Side-chain swaps in a minibinder against a cyanobacterial FkbM methyltransferase domain

A phenylalanine on one of the target's helices is the landmark of this site, offering its ring to the binder beside a patch of hydrophobic and charged strand residues. The target is a methyltransferase FkbM domain-containing protein from Cyanophyceae, and the binder is a helical protein of 65 residues. Every structure and binding outcome described here is computed, not measured.

Target sequence: MVAMATKELVRKILPPSIVIHLMAAMNCYSGEPELKLLKFLVEPTKNSIDIGANKGVYTHFLSQLSRHVFAYEPNPELAKFLVQAVRSNVSVYPIALSDTEGQAILSIPIVDNFVYDQLGTLENNPAPVEPTRSETYKVPLERLDDRGHTNVGFIKIDVEGHEEAVIDGAIDLLTRQHPNLVIEIEQKHHPNKDISEIFSKILALGYEGFFLLDNKLRSLNEFSPEKHQDLRNYRGLSSLGKTYVCNFIFKPKLA

Starting binder sequence: MTPEEQEAKEQAKASIERAREEARKGGPNAPLKLEILDELEEAVDEDDPDSIKFFMLNLKETANR

The two are predicted to dock like this:
């Protein structure tokens, strides 16, 4: 709570470009061990795509490692922040990627006088906490394959339950350009399906899967939601040393 | 550790050192290749086959660039 209030005050006072740098540094030290692997996943002469860019932590690091970064963030307030915060080799699109084109309703729950923007959803899933109200936005819906991206070496996907639709809209890119992938997938966003079905779809495209457990790489076949995504094992600071695994790394098998 | 396991580990590390010698000859990917080879050696020392698989894919990827 105090750390969240401090972050909110800093965002109000400092330029967005400095806020994104501070948030990226904090996440590098405290929250996303997969960030240290980006130097092995990103090719400097190729483009990267950040799908569900949020407050731009991945966008920030990708912009330092890639020729160009294409950031997709359907929340228009976060997209406005990103446009002001990012380097000149980043393009920001307030677009929801999916398996079809059109428009979608984005609902953002508001909890305890904060905008709960990291929990925005496209799948009409219930809010994960006790929101007092929600803001809604009508946003463009497009397929990644219709965006005409070339020379793509890396894609981050973090869309809170919409991952399969994003992948279905990107089959041509994935099978022709073979980017490395980091995908955030949580069983809690898929209440009536096994996320192994999403893994199987990606593996069928010619990928090998991995995840980090206690800062060690493990093959995806060792993953179990019961062991690695049980929320009873993730208790904020009190669960230091226990890993809640939500990021999965995919590398193409091809030569 | 059995003698067979010790020999296999030593052979893997010798192969890594030969790859380091090739990478030290230079090229645009030399620094990255050396980092990957360091990670591979650590994975071999720790008997960590998943890390070996991951970094072998990385090494193959850099050869295809």
């Amino acid at each position: 709570m105090v750390a969240m209030a401090t972050k909110e005050l800093v965002r109000k006072i400092l330029p967005p470009s400095i806020v994104i740098h501070l948030m990226a540094a904090m996440n590098c030290y405290s929250g996303e061990p997969e960030l240290k692997l980006l130097k092995f996943l990103v090719e400097p002469t190729k483009n990267s795509i950040d799908i569900g860019a949020n407050k731009g932590v991945y966008t920030h690091f990708l912009s330092q490692l890639s020729r160009h970064v294409f950031a997709y963030e359907p929340n228009p307030e976060l997209a406005k922040f990103l446009v002001q915060a990012v380097r000149s080799n980043v393009s920001v699109y307030p677009i929801a990627l999916s398996d079809t084109e059109g428009q979608a309703i984005l609902s953002i729950p508001i909890v305890d006088n904060f905008v709960y923007d990291q929990l925005g959803t496209l799948e009409n899933n219930p809010a994960p906490v006790e929101p007092t109200r929600s803001e809604t936005y009508k946003v463009p819906l497009e397929r990644l394959d219709d965006r005409g991206h070339t020379n793509v070496g890396f894609i981050k996907i973090d869309v809170e339950g919409h991952e399969e639709a994003v992948i279905d809209g990107a089959i041509d890119l994935l099978t022709r350009q073979h980017p490395n992938l980091v995908i955030e997938i949580e069983q809690k966003h898929h209440p009536n399906k096994d996320i192994s079905e999403i893994f199987s779809k990606i593996l069928a495209l010619g990928y090998e899967g991995f995840f980090l457990l206690d800062n060690k790489l493990r093959s995806l076949n060792e993953f179990s939601p019961e062991k690695h995504q049980d929320l009873r094992n993730y208790r904020g600071l009190s669960s230091l040393g226990k890993t809640y695994v939500c990021n999965f790394i995919f590398k193409p098998k091809l030569a | 550790m059995t003698p067979e396991e010790q020999e296999a580990k030593e052979q893997a590390k010798a192969s890594i050192e030969r790859a380091r010698e090739e990478a030290r000859k230079g090229g645009p990917n030399a620094p990255l290749k050396l980092e990957i080879l360091d990670e591979l050696e650590e994975a071999v020392d720790e008997d960590d086959p998943d890390s070996i698989k991951f970094f072998m894919l990385n090494l193959k990827e850099t050869a295809n660039r």

That phenylalanine is F40. In the starting model, the binder's second helix lies against it, while the third extends from it across the target's L217, F210 and K251. Each mutant is made from the working design, the best so far, and compared with it.

1. Due to F55L and N64R, the predicted interaction is severely undermined. Both positions lie in the binder's third helix, where F55 packs against the target's F40 and L217, and N64 only grazes its L254. The mutant has no reliable pose. Leucine may fill the space less well than a ring, though the paired swaps cannot be separated.

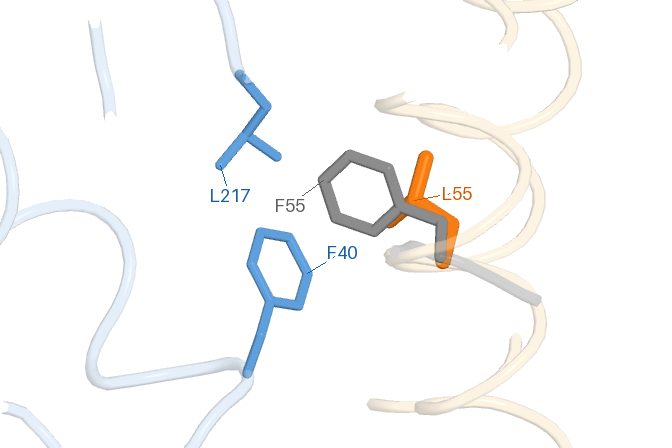
F55L beside the target's F40 and L217, with the old side chain gray, the new one orange and target residues blue. Dashes in these pictures mark polar contacts in a single prediction; the text goes by what most predictions agree on, which may be fewer bonds.

2. Introducing K53R and F54N is expected to lower binding sharply. In the third helix, K53 forms a salt bridge with the target's E208 and rests on F210, while F54 sits among L41, F210, L217 and K251. The mutant cannot be placed with confidence. Arginine keeps the charge, so the likelier cause is a small polar amide in a largely hydrophobic hollow.

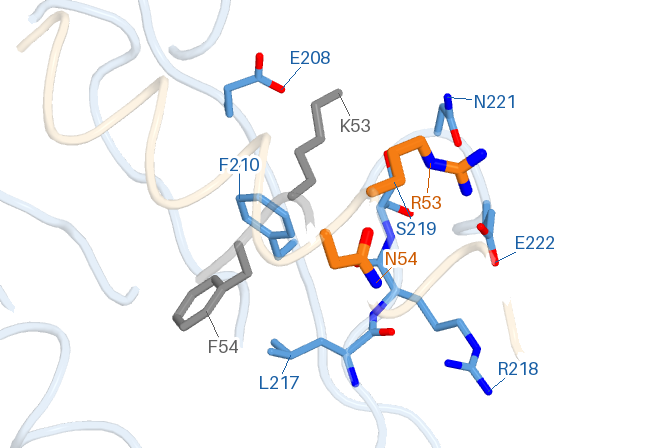
F54N and K53R, laid onto the earlier design's pose, with target residues including E208, F210 and L217.

3. For the mutant carrying S51A and F55D, predicted affinity is far lower than for the working design, and no dependable pose emerges. The binder's S51, also in the third helix, merely brushes the target's L217. Aspartate at 55 would put a charge against the target's F40 and L217, which plausibly costs more than removing the serine hydroxyl.

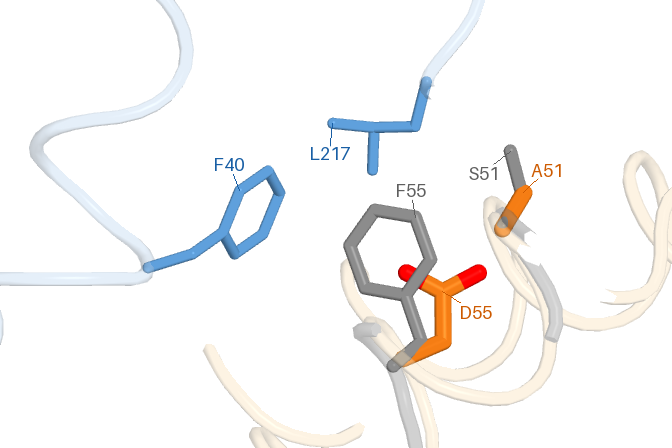
F55D and S51A with the target's F40 and L217.

4. With E35I and N58L, the design is probably a much worse binder. E35, in the second helix, packs on the target's K39 and F40 and pairs with the charge of K39. N58, in the third, touches F40 and hydrogen-bonds to K251. Neither replacement can make those polar contacts, which may explain why the model finds no convincing pose.

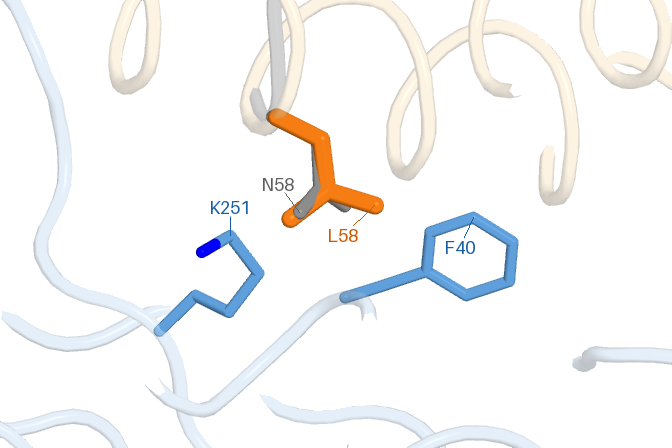
N58L with the target's F40 and K251.

5. Owing to E35A and N58F, the modelled interaction is greatly weakened, and the pose is again uncertain. The binder loses the same polar partners for the target's K39 and K251, and an aromatic ring beside F40 evidently does not compensate. Either position could be responsible.

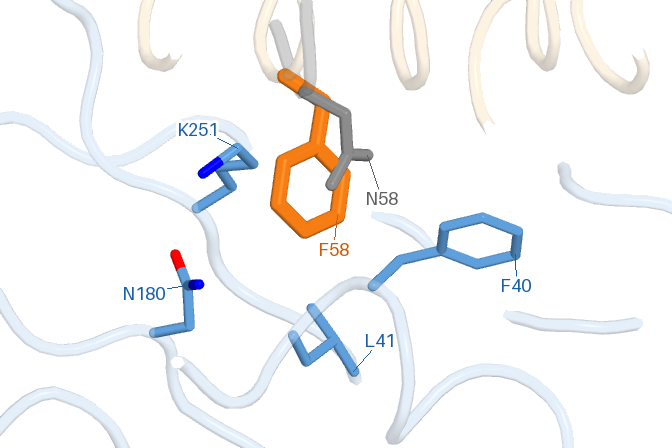
N58F with the target's F40, L41, N180 and K251.

6. Introducing D48E and F55M is predicted to reduce binding steeply, leaving no trustworthy pose. The binder's loop residue D48 only skims the target's L217 and R218, and glutamate preserves its charge. Methionine is hydrophobic but lacks the flat face that F55 presents to the target's F40 and L217. Three paired swaps now suggest that position 55 needs a ring.

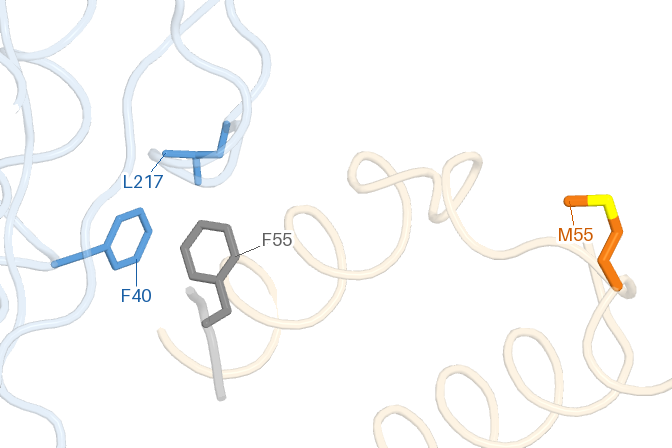
F55M, laid onto the earlier design's pose, with the target's F40 and L217.

7. The N58T mutant has higher predicted affinity than the working design. Threonine, like asparagine, packs on the target's F40 and hydrogen-bonds to K251, so the contacts alone do not explain the gain. Its compact, less flexible side chain may present a hydroxyl to the lysine at lower cost. N58T is carried forward.

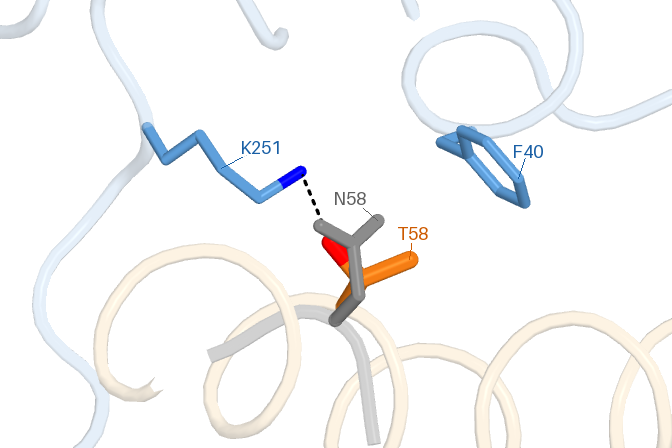
N58T with the target's F40 and K251.

8. L32Y is probably a neutral change. In the second helix, leucine packs against the target's F40, whereas tyrosine hydrogen-bonds to the backbone of K39. One kind of contact appears to substitute for the other, and the working design keeps L32.

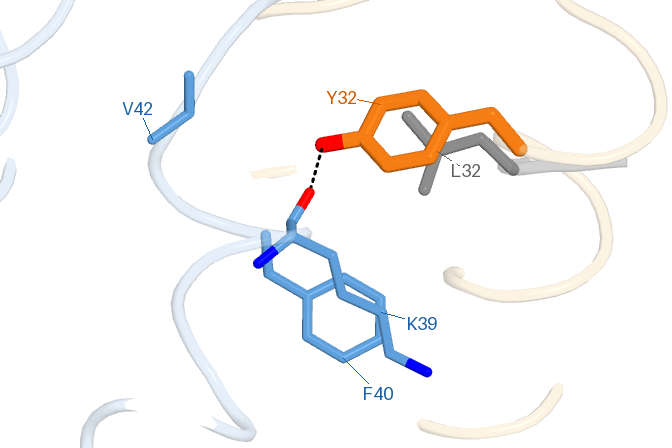
L32Y with the target's K39, F40 and V42.

9. With R65N, the predicted interaction is essentially undisturbed. The binder's terminal arginine lies against the target's E43 and forms a salt bridge with it. Asparagine only grazes E43 and K46, and the binder's E61 now sits near the like charge of E43. A bridge at a mobile chain end may be worth little. R65 stays.

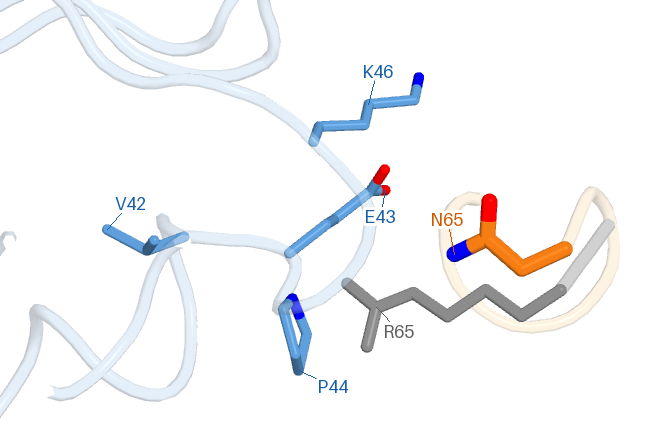
R65N with the target's V42, E43, P44 and K46.

10. Introducing E35Q and L57Y is expected to lower binding. Glutamine reduces the salt bridge with the target's K39 to a hydrogen bond and no longer packs on F40. In the third helix, tyrosine keeps the leucine's contacts with the target's E208, F210 and K251 and also reaches K253. That reach brings no net benefit, perhaps because of the lost charge or the added bulk.

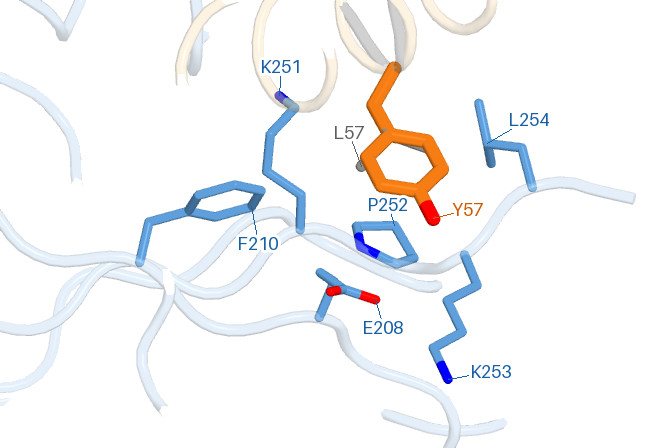
L57Y with target residues including E208, F210, K251 and K253.

11. For E35D with F54V, predicted affinity is far below that of the working design, and the binder has no confident placement. Aspartate shortens the side chain facing the target's K39 but retains its charge. Valine is probably too small for the space F54 fills among the target's L41, F210, L217 and K251, suggesting that hydrophobicity alone is insufficient there.

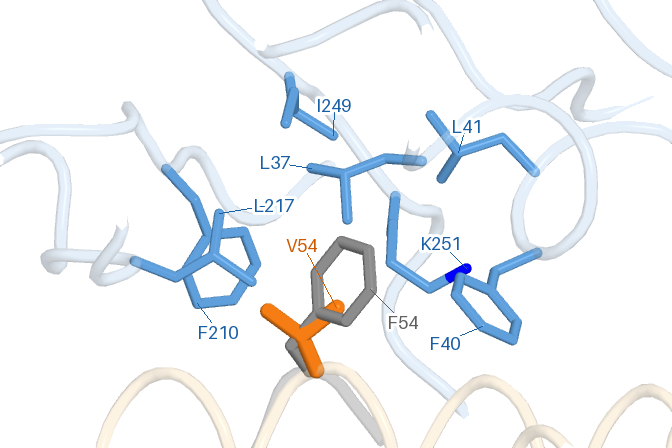
F54V with target residues including L41, F210, L217 and K251.

12. F55W with E61Q probably makes a better binder. In the working design F55 packs only on the target's F40, while the larger indole covers its L37, F40 and L217. Near the end of the third helix, glutamine keeps the hydrogen bond to the target's N180 and replaces the salt bridge to K251 with a hydrogen bond. The binder's R65 also bonds to the backbone of the target's V42. Broader packing is an attractive explanation, but neither swap is tested alone. Both are carried forward.

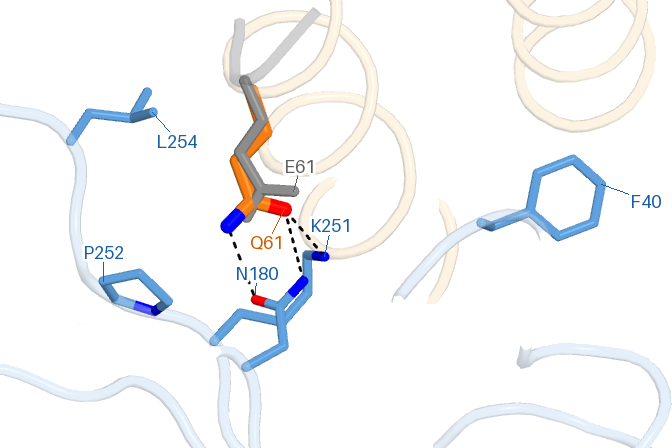
E61Q with target residues including N180, K251 and L254.

13. Due to L37A and S51A, the predicted interaction is reinforced. The binder's own residue 37, in the second helix, makes no steady target contact in either form, and A51 brushes the target's L217 just as serine does. R65 even loses its bond to the target's V42. The contacts do not account for the gain, although alanine's preference for helices may contribute. Both swaps join the working design.

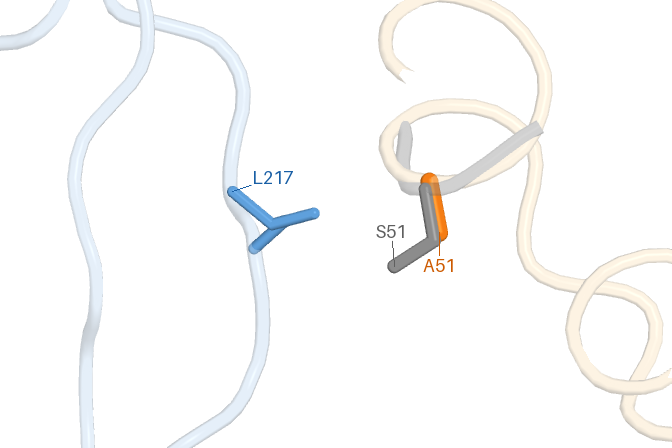
S51A with the target's L217.

14. Introducing A51V and Q61L is predicted to lower binding greatly. Valine packs on the target's L217, but leucine gives up the hydrogen bonds to N180 and K251 and only skims E43 and N180. Elsewhere, the binder's D50 leaves the target's R218 and shifts its hydrogen bond from the backbone of S219 to the side chain, while L57 reaches the target's L254 and R65 its P44. Lost polar bonds, a helix nudged by valine, or both could explain the decline.

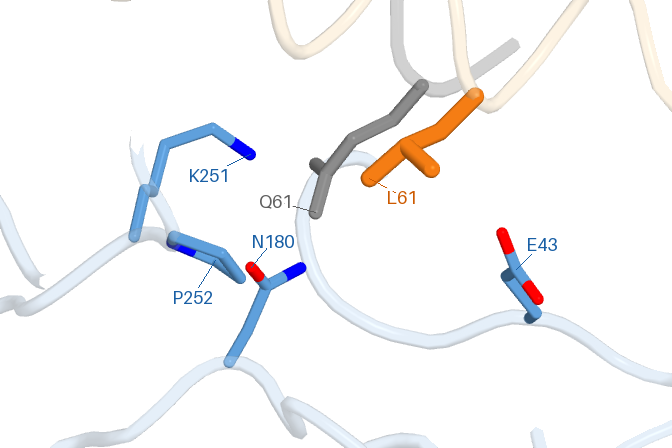
Q61L with the target's E43, N180, K251 and P252.

15. The mutant with E35I and L57F has far lower predicted affinity than the working design and no reliable pose. Isoleucine removes the salt bridge to the target's K39, and phenylalanine adds bulk where leucine meets E208, F210 and K251. As with E35Q and L57Y, loss of the acid and gain of a ring are confounded.

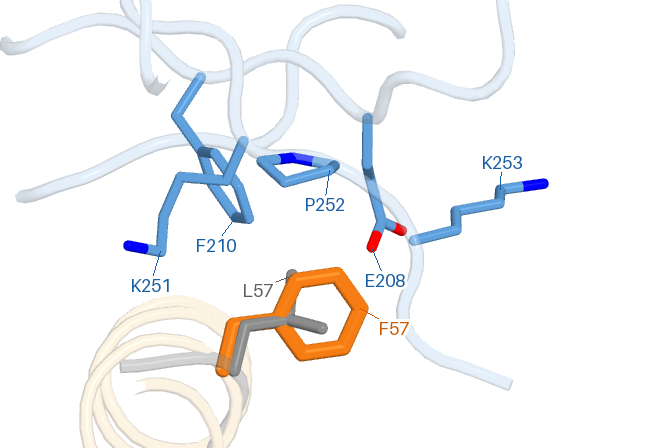
L57F with target residues including E208, F210 and K251.

16. A8E with K33L probably yields a better binder. These positions, in the first and second helices, make no steady target contact before or after, and the binder's K53 loses its salt bridge to the target's E208. The interface thus offers no explanation, and an effect on the binder's own fold is only a possibility. Both swaps are kept.

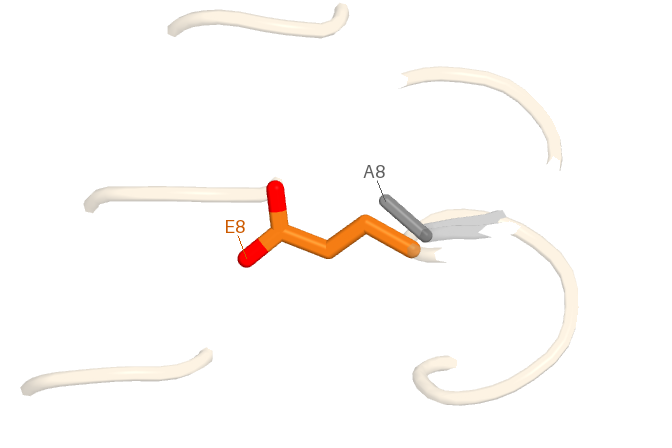
A8E, with no target residue close enough to be drawn.

17. With E35D and K60Y, the modelled interaction is about unchanged. Aspartate preserves both the salt bridge to the target's K39 and the packing on F40, which points to F54V as the more damaging swap in mutant 11. In the third helix, tyrosine packs on the target's L254, which lysine only grazes, and the binder's L57 also meets it. There is no clear gain, and neither swap is adopted.

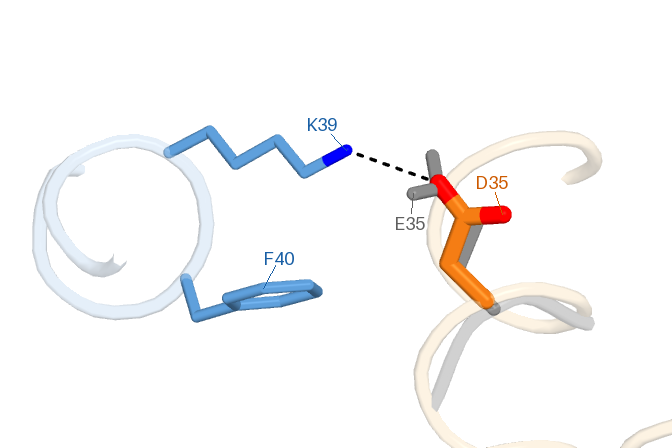
E35D with the target's K39 and F40.

18. Introducing T58D and K60L is expected to lower binding. Aspartate turns the hydrogen bond with the target's K251 into a salt bridge and packs on F40 and K251, while leucine packs on L254. However, the binder's K53 loses its packing on the target's E208, and F54 its contact with I249. Burying a charge beside F40 may cost more than the bridge returns, although K60L may share the blame.

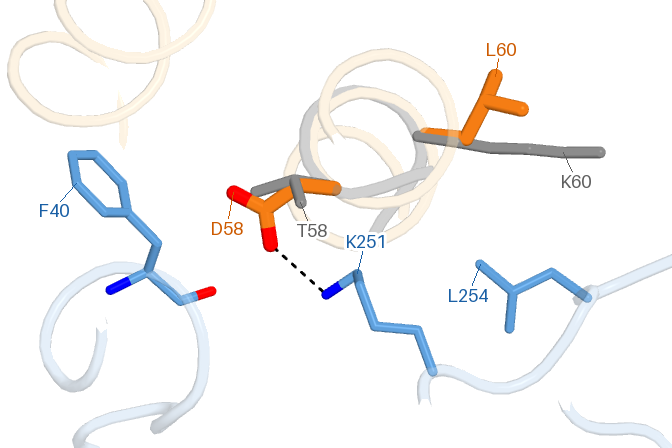
T58D and K60L with the target's F40, K251 and L254.

The best design overall is mutant 16, which carries A8E, K33L, L37A, S51A, F55W, N58T and E61Q. It has a confidently modelled interface and is predicted to bind far better than the starting design.

Final binder sequence: MTPEEQEEKEQAKASIERAREEARKGGPNAPLLLEIADELEEAVDEDDPDAIKFWMLTLKQTANR

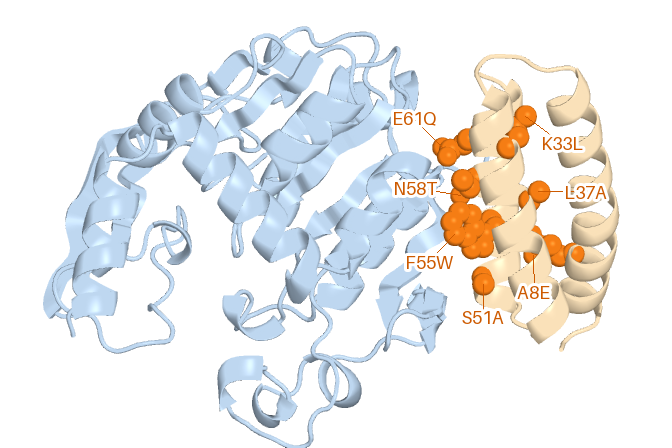
The whole final complex, with the target pale blue, the binder pale orange and side chains that differ from the start as orange spheres.

Against this target, the predictions favor large aromatic side chains at the centre of the interface: phenylalanine at binder position 54 for the hollow around the target's L41, F210 and L217, and tryptophan at 55 to span its L37, F40 and L217. They favor neutral hydrogen-bonding partners for the target's K251, with threonine at 58 and glutamine at 61, the latter also reaching N180. An acid at 35, facing the target's K39, and leucine at 57, over F210, complete the pattern. Binder positions 32, 60 and 65 appear more tolerant.

The predictions discourage smaller or nonaromatic residues at 54 and 55, hydrophobic replacements at 58 and 61, aspartate at 58, rings at 57, loss of the acid at 35 and valine at 51. All of these warnings come from paired swaps, so they describe trends more securely than individual effects.